# Reading a minibinder against a DUF4115 domain, one variant at a time

The target is a DUF4115 domain-containing protein from the Burkholderia cepacia complex, possibly one domain of a longer chain. The binder is an 83-residue minibinder.

Target sequence: MAAGQSMIELKVKQDCWFSVRDKNGKELFSALVRAGETKQVAGDGPFKVTIGNKAGLDTVAFDGKPVDPAKYSAARGNVARFTLP

Starting design: NEEEEEEEEIEAAEEAADEAIEEMAPEIEQILAQSGINTYPVDIEVSVVSSSDGVTRRYRFKYTYTLEGGDIKFQMIGRRRLN

Computed backbone of the complex, before any changes:
């Protein structure tokens, strides 16, 4: 992780699509994360995040701090799309 | 610049796909209820005109609907630009 970059960490309890785009739309990560895994993505924010299976989410953290659930709890149904920070 | 315009394309494609998948949900519920299967895959193809060069960009989104404990949940499992 380069100096000045931010990190997003995802932990899932069910298989869950995870994608992260930087401010320019460049996809830093896009794949299905398997149940029980942790994935870390580093880059330059702000980020556009998709969590494809919200019911399978354990935790999401930004720069080591839990993301406020309000960022994704009001999402439509089981797919969450939101911006970090 | 082109990178900012690409982000806008992807967001527009995502919004269109989310809207389409929500519109399909009642029909999918009937299929699951009638067939006894508990998973139904759906591919959604959307088109967005790029503001940078006027070319139509096509995206394919992959979703599944899953019947779990009497509740239907959809999830996104993939996205791909086709051109």

The structures and the binding outcomes here are all computed; no laboratory measurement of affinity supports them.

The site on the target is rich in positive charge. R21, K48 and R81 sit on strands beside W17, S19 and T50, while R76 lies in a loop with G77, N78 and V79. Other loops add D15, N24 to E27, G52 and N53.

The binder meets this surface with helix 1 and strand 3. On the helix, E7 and E11 pair with the target's K48, E14 with R21 and R81, D18 with R81, and E22 with R76. On the strand, F74 lies against G77 and V79, Q75 against N53, and M76 against W17, while R79 pairs with E27. Each variant below is built on the best design so far.

**Variant 1.** If E14Q + D18E + Q75Y goes ahead, the best design so far is predicted to remain much the better binder of the target, so it stays. E14 and D18 are helix acids that pair with the target's arginines, and Q75 on strand 3 rests against N53. The variant's modelled placement is too uncertain to read new contacts from. One likely factor is that E14Q removes a negative charge facing R21 and R81.

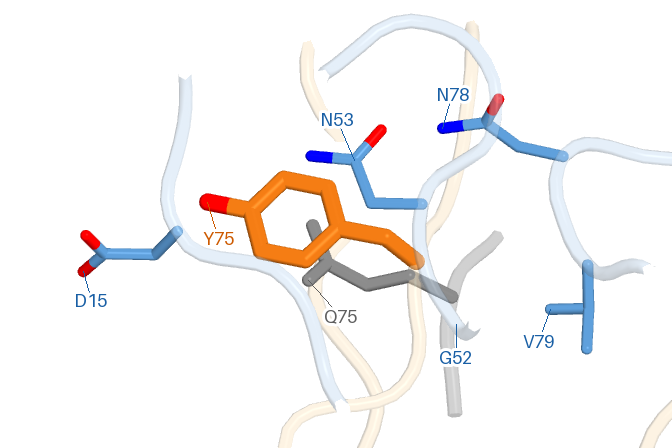
Close-up of Q75Y, with the old side chain in gray, the new one in orange and the target's D15, G52, N53, N78 and V79 in blue. Only one of the repeated predictions is pictured each time, with dashes for its possible hydrogen bonds; some don't hold up in repeat predictions, and the text doesn't count them.

**Variant 2.** Grafting E14K + E22M onto the best design so far is predicted to loosen its grip on the target severely, and the mutations are dropped. E14 bridges the target's R21 and R81, and E22, further along the helix, pairs with R76. No trustworthy pose shows where the new side chains go. The charges suggest a reason: K14 would put a positive charge near two arginines, and M22 has none to offer R76.

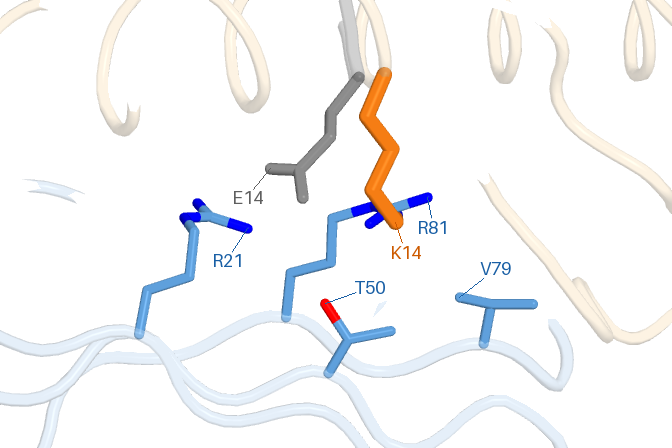
Close-up of E14K laid onto the earlier design's pose, with the target's R21, T50, V79 and R81.

**Variant 3.** E3A + I10M yields a binder that, compared to the best design so far, is predicted to grip the target far less firmly; it is not kept. E3, near the start of helix 1, sits against the target's N24, and I10 lies against R21. The new pose is again unreliable. Alanine's small side chain probably gives up contact at position 3, but that alone hardly accounts for so large a drop.

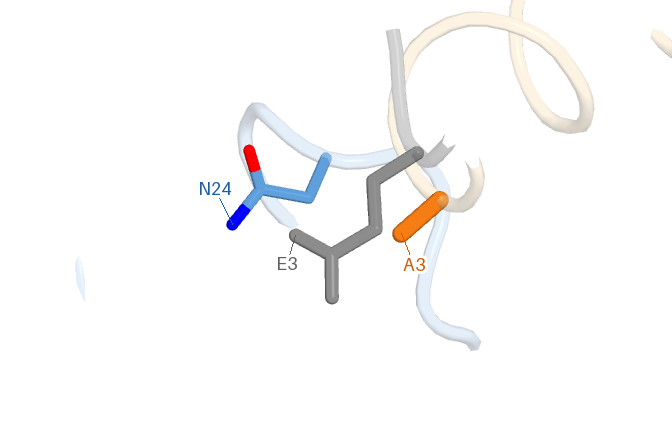
Close-up of E3A laid onto the earlier design's pose, with the target's N24.

**Variant 4.** For E8R + F74W, the model expects binding to rise by a wide margin, and this becomes the best design so far. Residue 8 on the helix has no steady target contact before or after. On strand 3, F74 touches G77 and V79 and hydrogen-bonds to N78 through its backbone. W74 instead lies against R76 and G77, and its side chain hydrogen-bonds to the backbone of R76. Elsewhere, E15 gains a salt bridge with R76 and M76 reaches V79. Tryptophan's larger, hydrogen-bonding ring may help, though E8R came with it and the credit can't be divided.

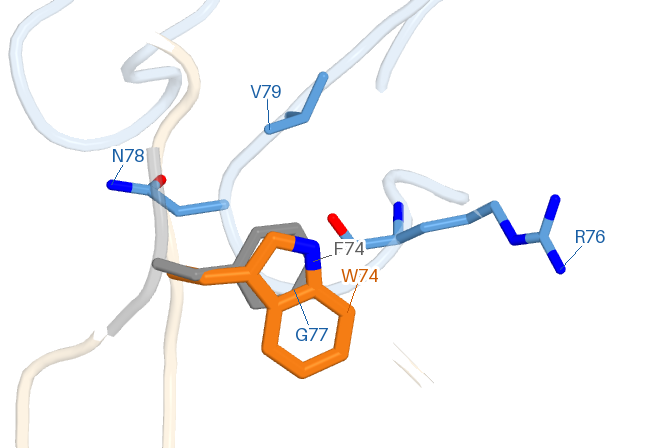
Close-up of F74W, with the target's R76, G77, N78 and V79.

**Variant 5.** If E22D + K73D goes ahead, the best design so far is predicted to be roughly matched as a binder of the target, so it stays. E22 loses its salt bridge with the target's R76 when shortened to aspartate. On strand 3, K73 only grazes G77, whereas D73 rests against it and its side chain hydrogen-bonds to the backbone of N78. M76 also lets go of V79. The gain at 73 and the losses elsewhere may offset each other.

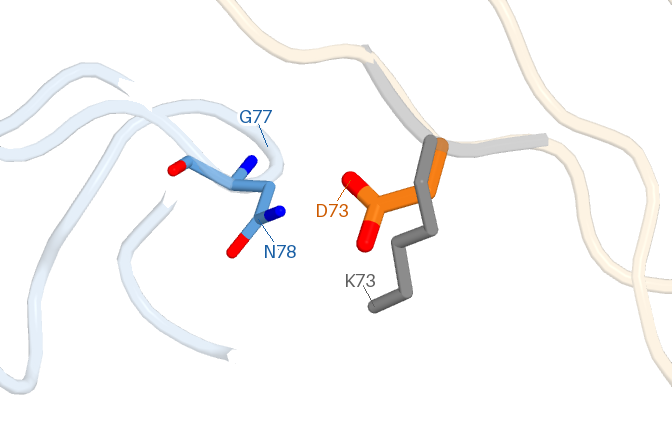
Close-up of K73D, with the target's G77 and N78.

**Variant 6.** Grafting E7D + M76L onto the best design so far is predicted to improve its grip on the target plainly, and both mutations are carried forward. E7 on the helix pairs with K48 and touches G25; D7 pairs with both R21 and K48 and touches G25 and K48. L76 keeps strand 3 against W17 and its backbone pairing with G52, but loses V79. E3 shifts from N24 to K26, while E15 loses R76 and Y63 loses R81. An acid shared between two positive charges is a plausible benefit, but M76L may contribute too.

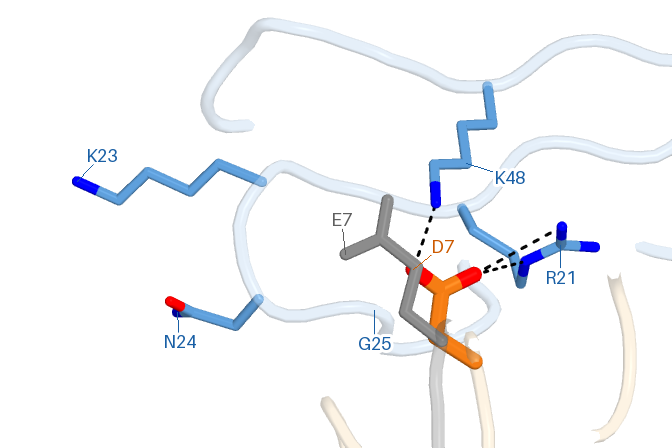
Close-up of E7D, with the target's R21, K23, N24, G25 and K48.

**Variant 7.** D7Y + E14D + G78W yields a binder that, compared to the best design so far, is predicted to grip the target far less firmly, and it is set aside. Y7 still covers R21, G25 and K48 and hydrogen-bonds to K48, but both salt bridges are gone. D14 keeps the contacts E14 had with R21 and R81. W78, on strand 3, rests against W17, which G78 only grazed. E3 loses K26, and E11 no longer lies against K48. The missing charge at position 7 is the likeliest weakness, as the added aromatic contact doesn't make up for it.

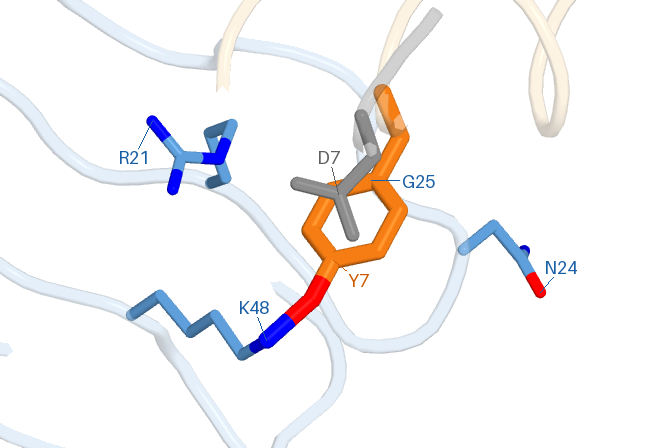
Close-up of D7Y, with the target's R21, N24, G25 and K48.

**Variant 8.** For E11R + D18E, the model expects binding to fall steeply, so the best design so far stands. E11, mid-helix, lies against the target's K48 and forms a salt bridge with it. D18 rests against R76 and pairs with R81. The variant has no dependable pose, but R11 would swap attraction to K48 for repulsion, a probable cause of trouble.

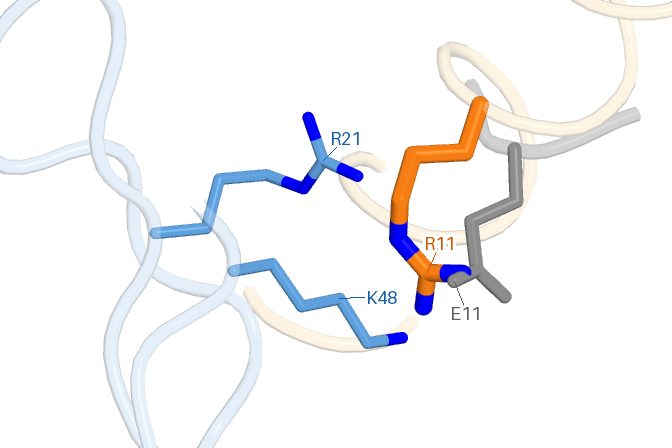
Close-up of E11R laid onto the earlier design's pose, with the target's R21 and K48.

**Variant 9.** If E3D + D7W + G78I goes ahead, the best design so far is predicted to remain by far the better binder of the target, and it is kept. W7 sits against R21, G25 and K48 but has no charge to pair with the two basic residues. D3 loses K26 and only skims N24 and G25; I78 grazes W17 much as G78 did. E11 also loses its packing against K48. As a reason, the lost charge at position 7 fits better than lost surface contact.

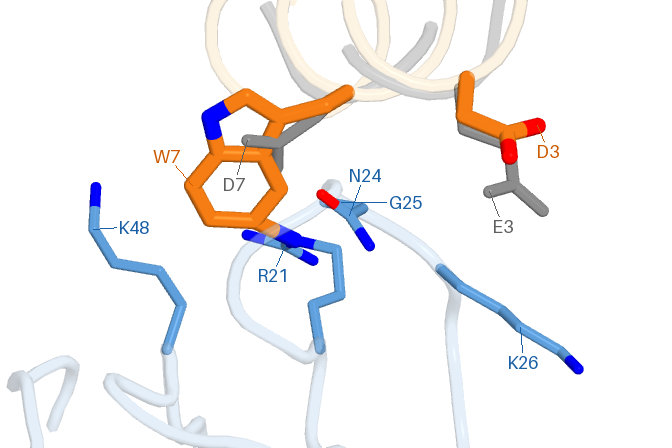
Close-up of D7W and E3D, with the target's R21, N24, G25, K26 and K48.

**Variant 10.** Grafting D18E + W74Y onto the best design so far is predicted to loosen its grip on the target plainly, so neither mutation is kept. E18 retains the helix's salt bridge with R81 but moves from R76 to V79. Y74 leaves R76, touches G77, N78 and V79, and hydrogen-bonds to N78 through both its backbone and its side chain. E11 no longer lies against K48. With so many contacts kept or gained, the model's interface doesn't explain the decline.

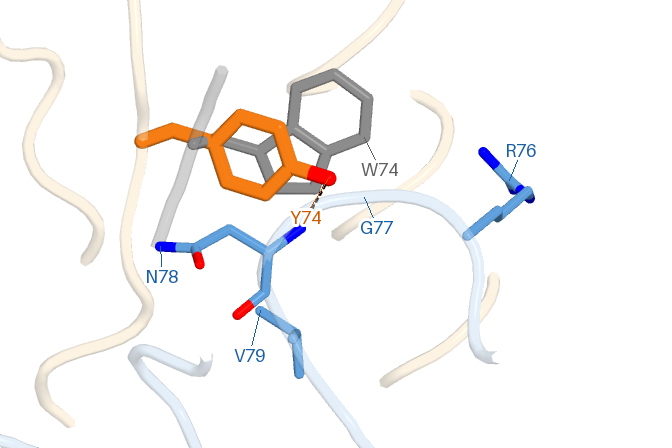
Close-up of W74Y, with the target's R76, G77, N78 and V79.

**Variant 11.** E4N + G78L yields a binder that, compared to the best design so far, is predicted to grip the target about as firmly, and the best stays as it was. Residue 4 lies at the edge of the helix contact: E4 grazes N24, and N4 grazes N24 and G25. L78 settles against W17, and the backbone of W74 now pairs with that of N78. These additions bring no clear predicted gain, perhaps because both positions are peripheral.

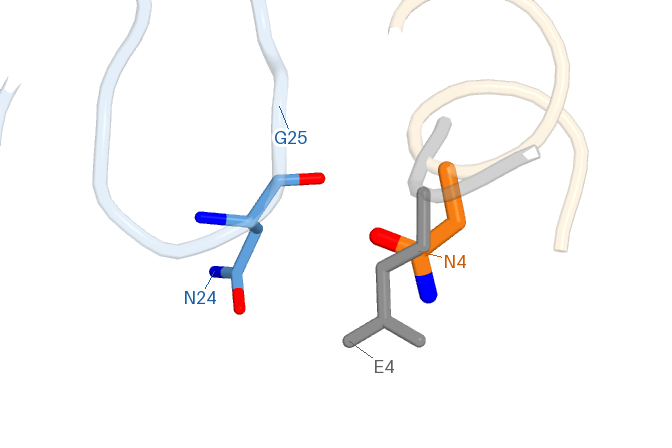
Close-up of E4N, with the target's N24 and G25.

**Variant 12.** For G78Q + R79N, the model expects binding to fall heavily, and the mutations go no further. Q78 gains contact with W17. N79, near the end of strand 3, still touches W17 but loses the salt bridge R79 made with the target's E27. E3 also loses K26. R79 sits close to the like-charged R21, yet removing that tension doesn't rescue the variant; the lost pairing with E27 probably matters more.

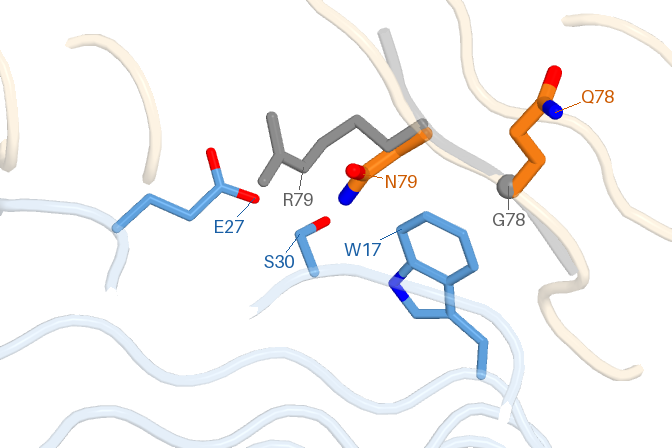
Close-up of R79N and G78Q, with the target's W17, E27 and S30.

**Variant 13.** If D7L + I77L goes ahead, the best design so far is predicted to remain much the better binder of the target, so it holds its place. L7 touches R21 and G25 but loses K48 and both salt bridges. On strand 3, I77 skims W17 and L32, while L77 skims only W17. E3 and E11 lose their packing against K26 and K48. A greasy side chain between two positive charges is a likely mismatch.

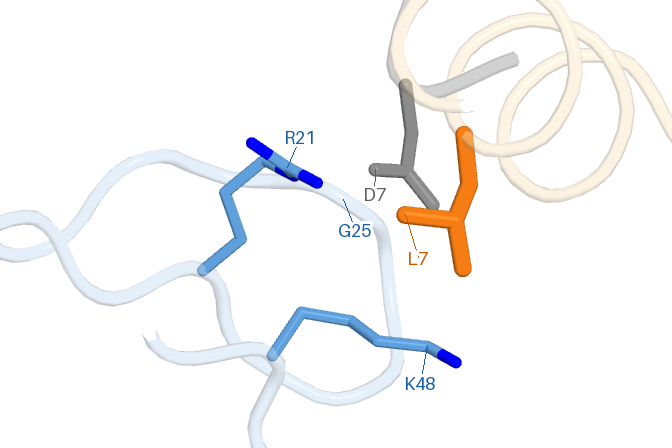
Close-up of D7L, with the target's R21, G25 and K48.

**Variant 14.** Grafting D7Q + W74Y + Q75H onto the best design so far is predicted to loosen its grip on the target drastically, and it is rejected. Q7 touches R21 and G25 but pairs with neither R21 nor K48. Y74 covers R76, G77 and V79, with a backbone pairing to N78, and H75 reaches both N53 and N78. E11 gains a salt bridge with R21, while I10 loses its contact there. Glutamine is polar but uncharged, which may be why it cannot stand in for aspartate.

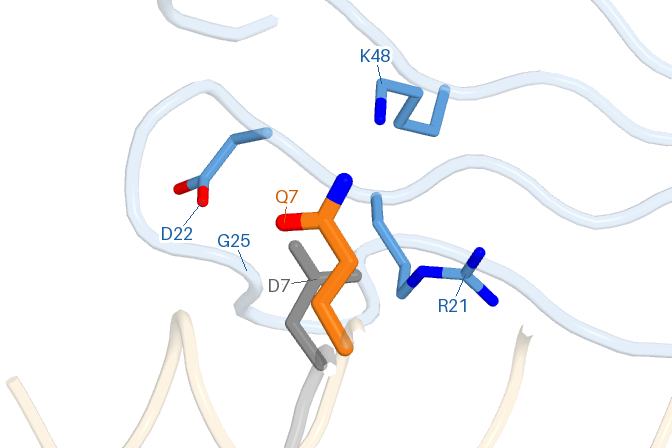
Close-up of D7Q, with the target's R21, D22, G25 and K48.

**Variant 15.** E15D + K73D + I77M yields a binder that, compared to the best design so far, is predicted to grip the target more firmly by a plain margin, and it takes over as the best. Residue 15 has no steady target contact either way, and M77 only grazes W17. K73 had no steady contact, but D73 lies against G77 and N78, its side chain hydrogen-bonding to the backbone of N78. W74 gains a backbone pairing with N78, and L76 regains V79. The new polar contact at 73 is a reasonable explanation, though not an isolated one.

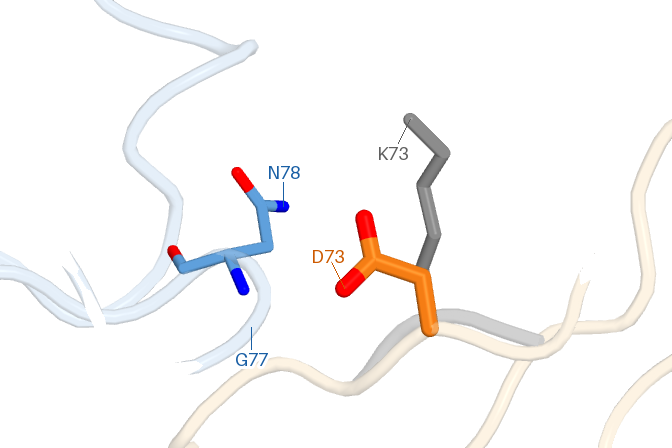
Close-up of K73D, with the target's G77 and N78.

**Variant 16.** For E11P + Y63L, the model expects binding to fall by a large margin, so the best design so far is retained. P11 loses the salt bridge with K48 and merely skims R21. Y63, on strand 2, grazes V79 and R81; L63 has no steady contact. D7 also loses its salt bridge with R21 and its packing against K48. Proline commonly disrupts helices, which may explain why the damage reaches a neighboring contact.

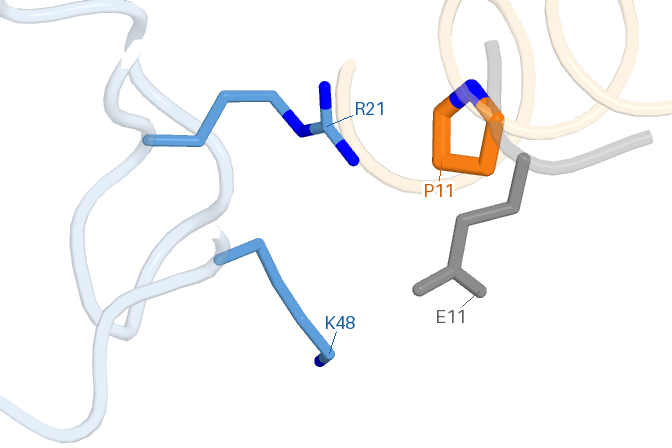
Close-up of E11P, with the target's R21 and K48.

**Variant 17.** If E3K + R79L goes ahead, the best design so far is predicted to remain plainly the better binder of the target, and it is unchanged. R79 touches W17, hydrogen-bonds to S19 and pairs with E27; L79 only grazes W17. K3 gives up K26 for a glancing contact with N24. W74 and Q75 gain hydrogen bonds to R76 and N53, but D7 loses packing against K48 and L76 loses V79. Leucine cannot replace arginine's charge or hydrogen bonds, a likely part of the decline.

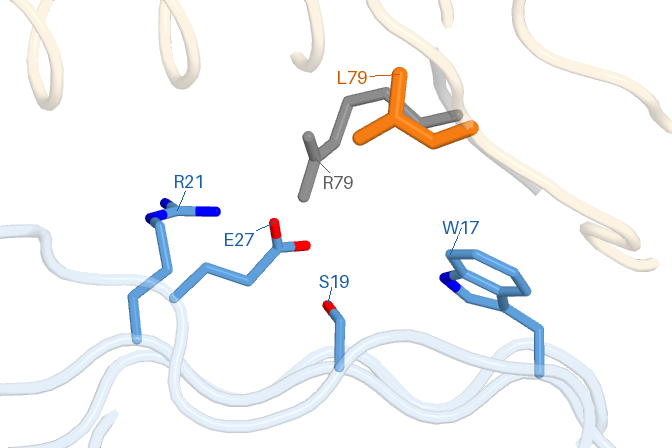
Close-up of R79L, with the target's W17, S19, R21 and E27.

The best design overall is therefore the one from variant 15, predicted to bind far better than the start. It carries E7D, E8R, E15D, K73D, F74W, M76L and I77M.

Final design: NEEEEEDREIEAAEDAADEAIEEMAPEIEQILAQSGINTYPVDIEVSVVSSSDGVTRRYRFKYTYTLEGGDIDWQLMGRRRLN

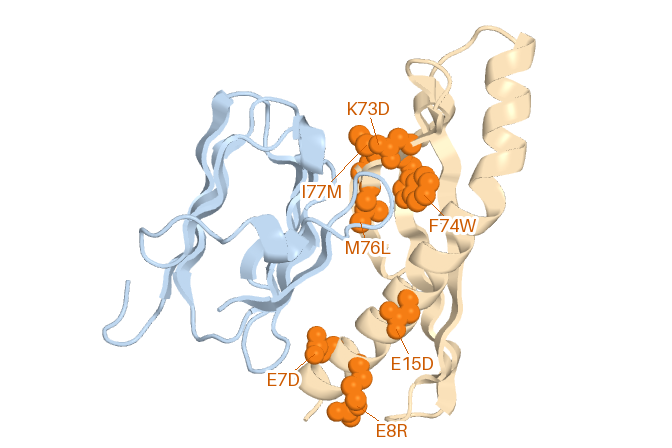
The whole final complex, with the target in pale blue, the binder in pale orange and the side chains that differ from the start as orange spheres.

**What this target wants from a binder**

The predictions favor a helix that presents acids to the target's basic patch. Position 7 gives the most consistent signal: tyrosine, tryptophan, leucine and glutamine all appear in much weaker variants, even where they keep contact, so a negative charge looks important. Whether aspartate beats glutamate there is unsettled, since E7D arrived with M76L. Positions 11 and 14 also favor acids, facing K48 and the R21/R81 pair. D18 and E22 fit the same pattern, with less certainty about the ideal length.

Strand 3 needs a different mix. Tryptophan at 74 suits the R76 and G77 loop, and aspartate at 73 can hydrogen-bond to the backbone of N78, though both came with other mutations. Leucine at 76 keeps a greasy contact with W17. Arginine at 79 is worth keeping for E27, as both replacements appear in weaker variants.

What to avoid is positive or uncharged side chains where the helix meets arginine and lysine, and proline within that helix. Extra bulk at position 78 is no shortcut either: it can add contact with W17, but no variant carrying it is predicted to improve. Because nearly every variant combines mutations, these are preferences to test one at a time.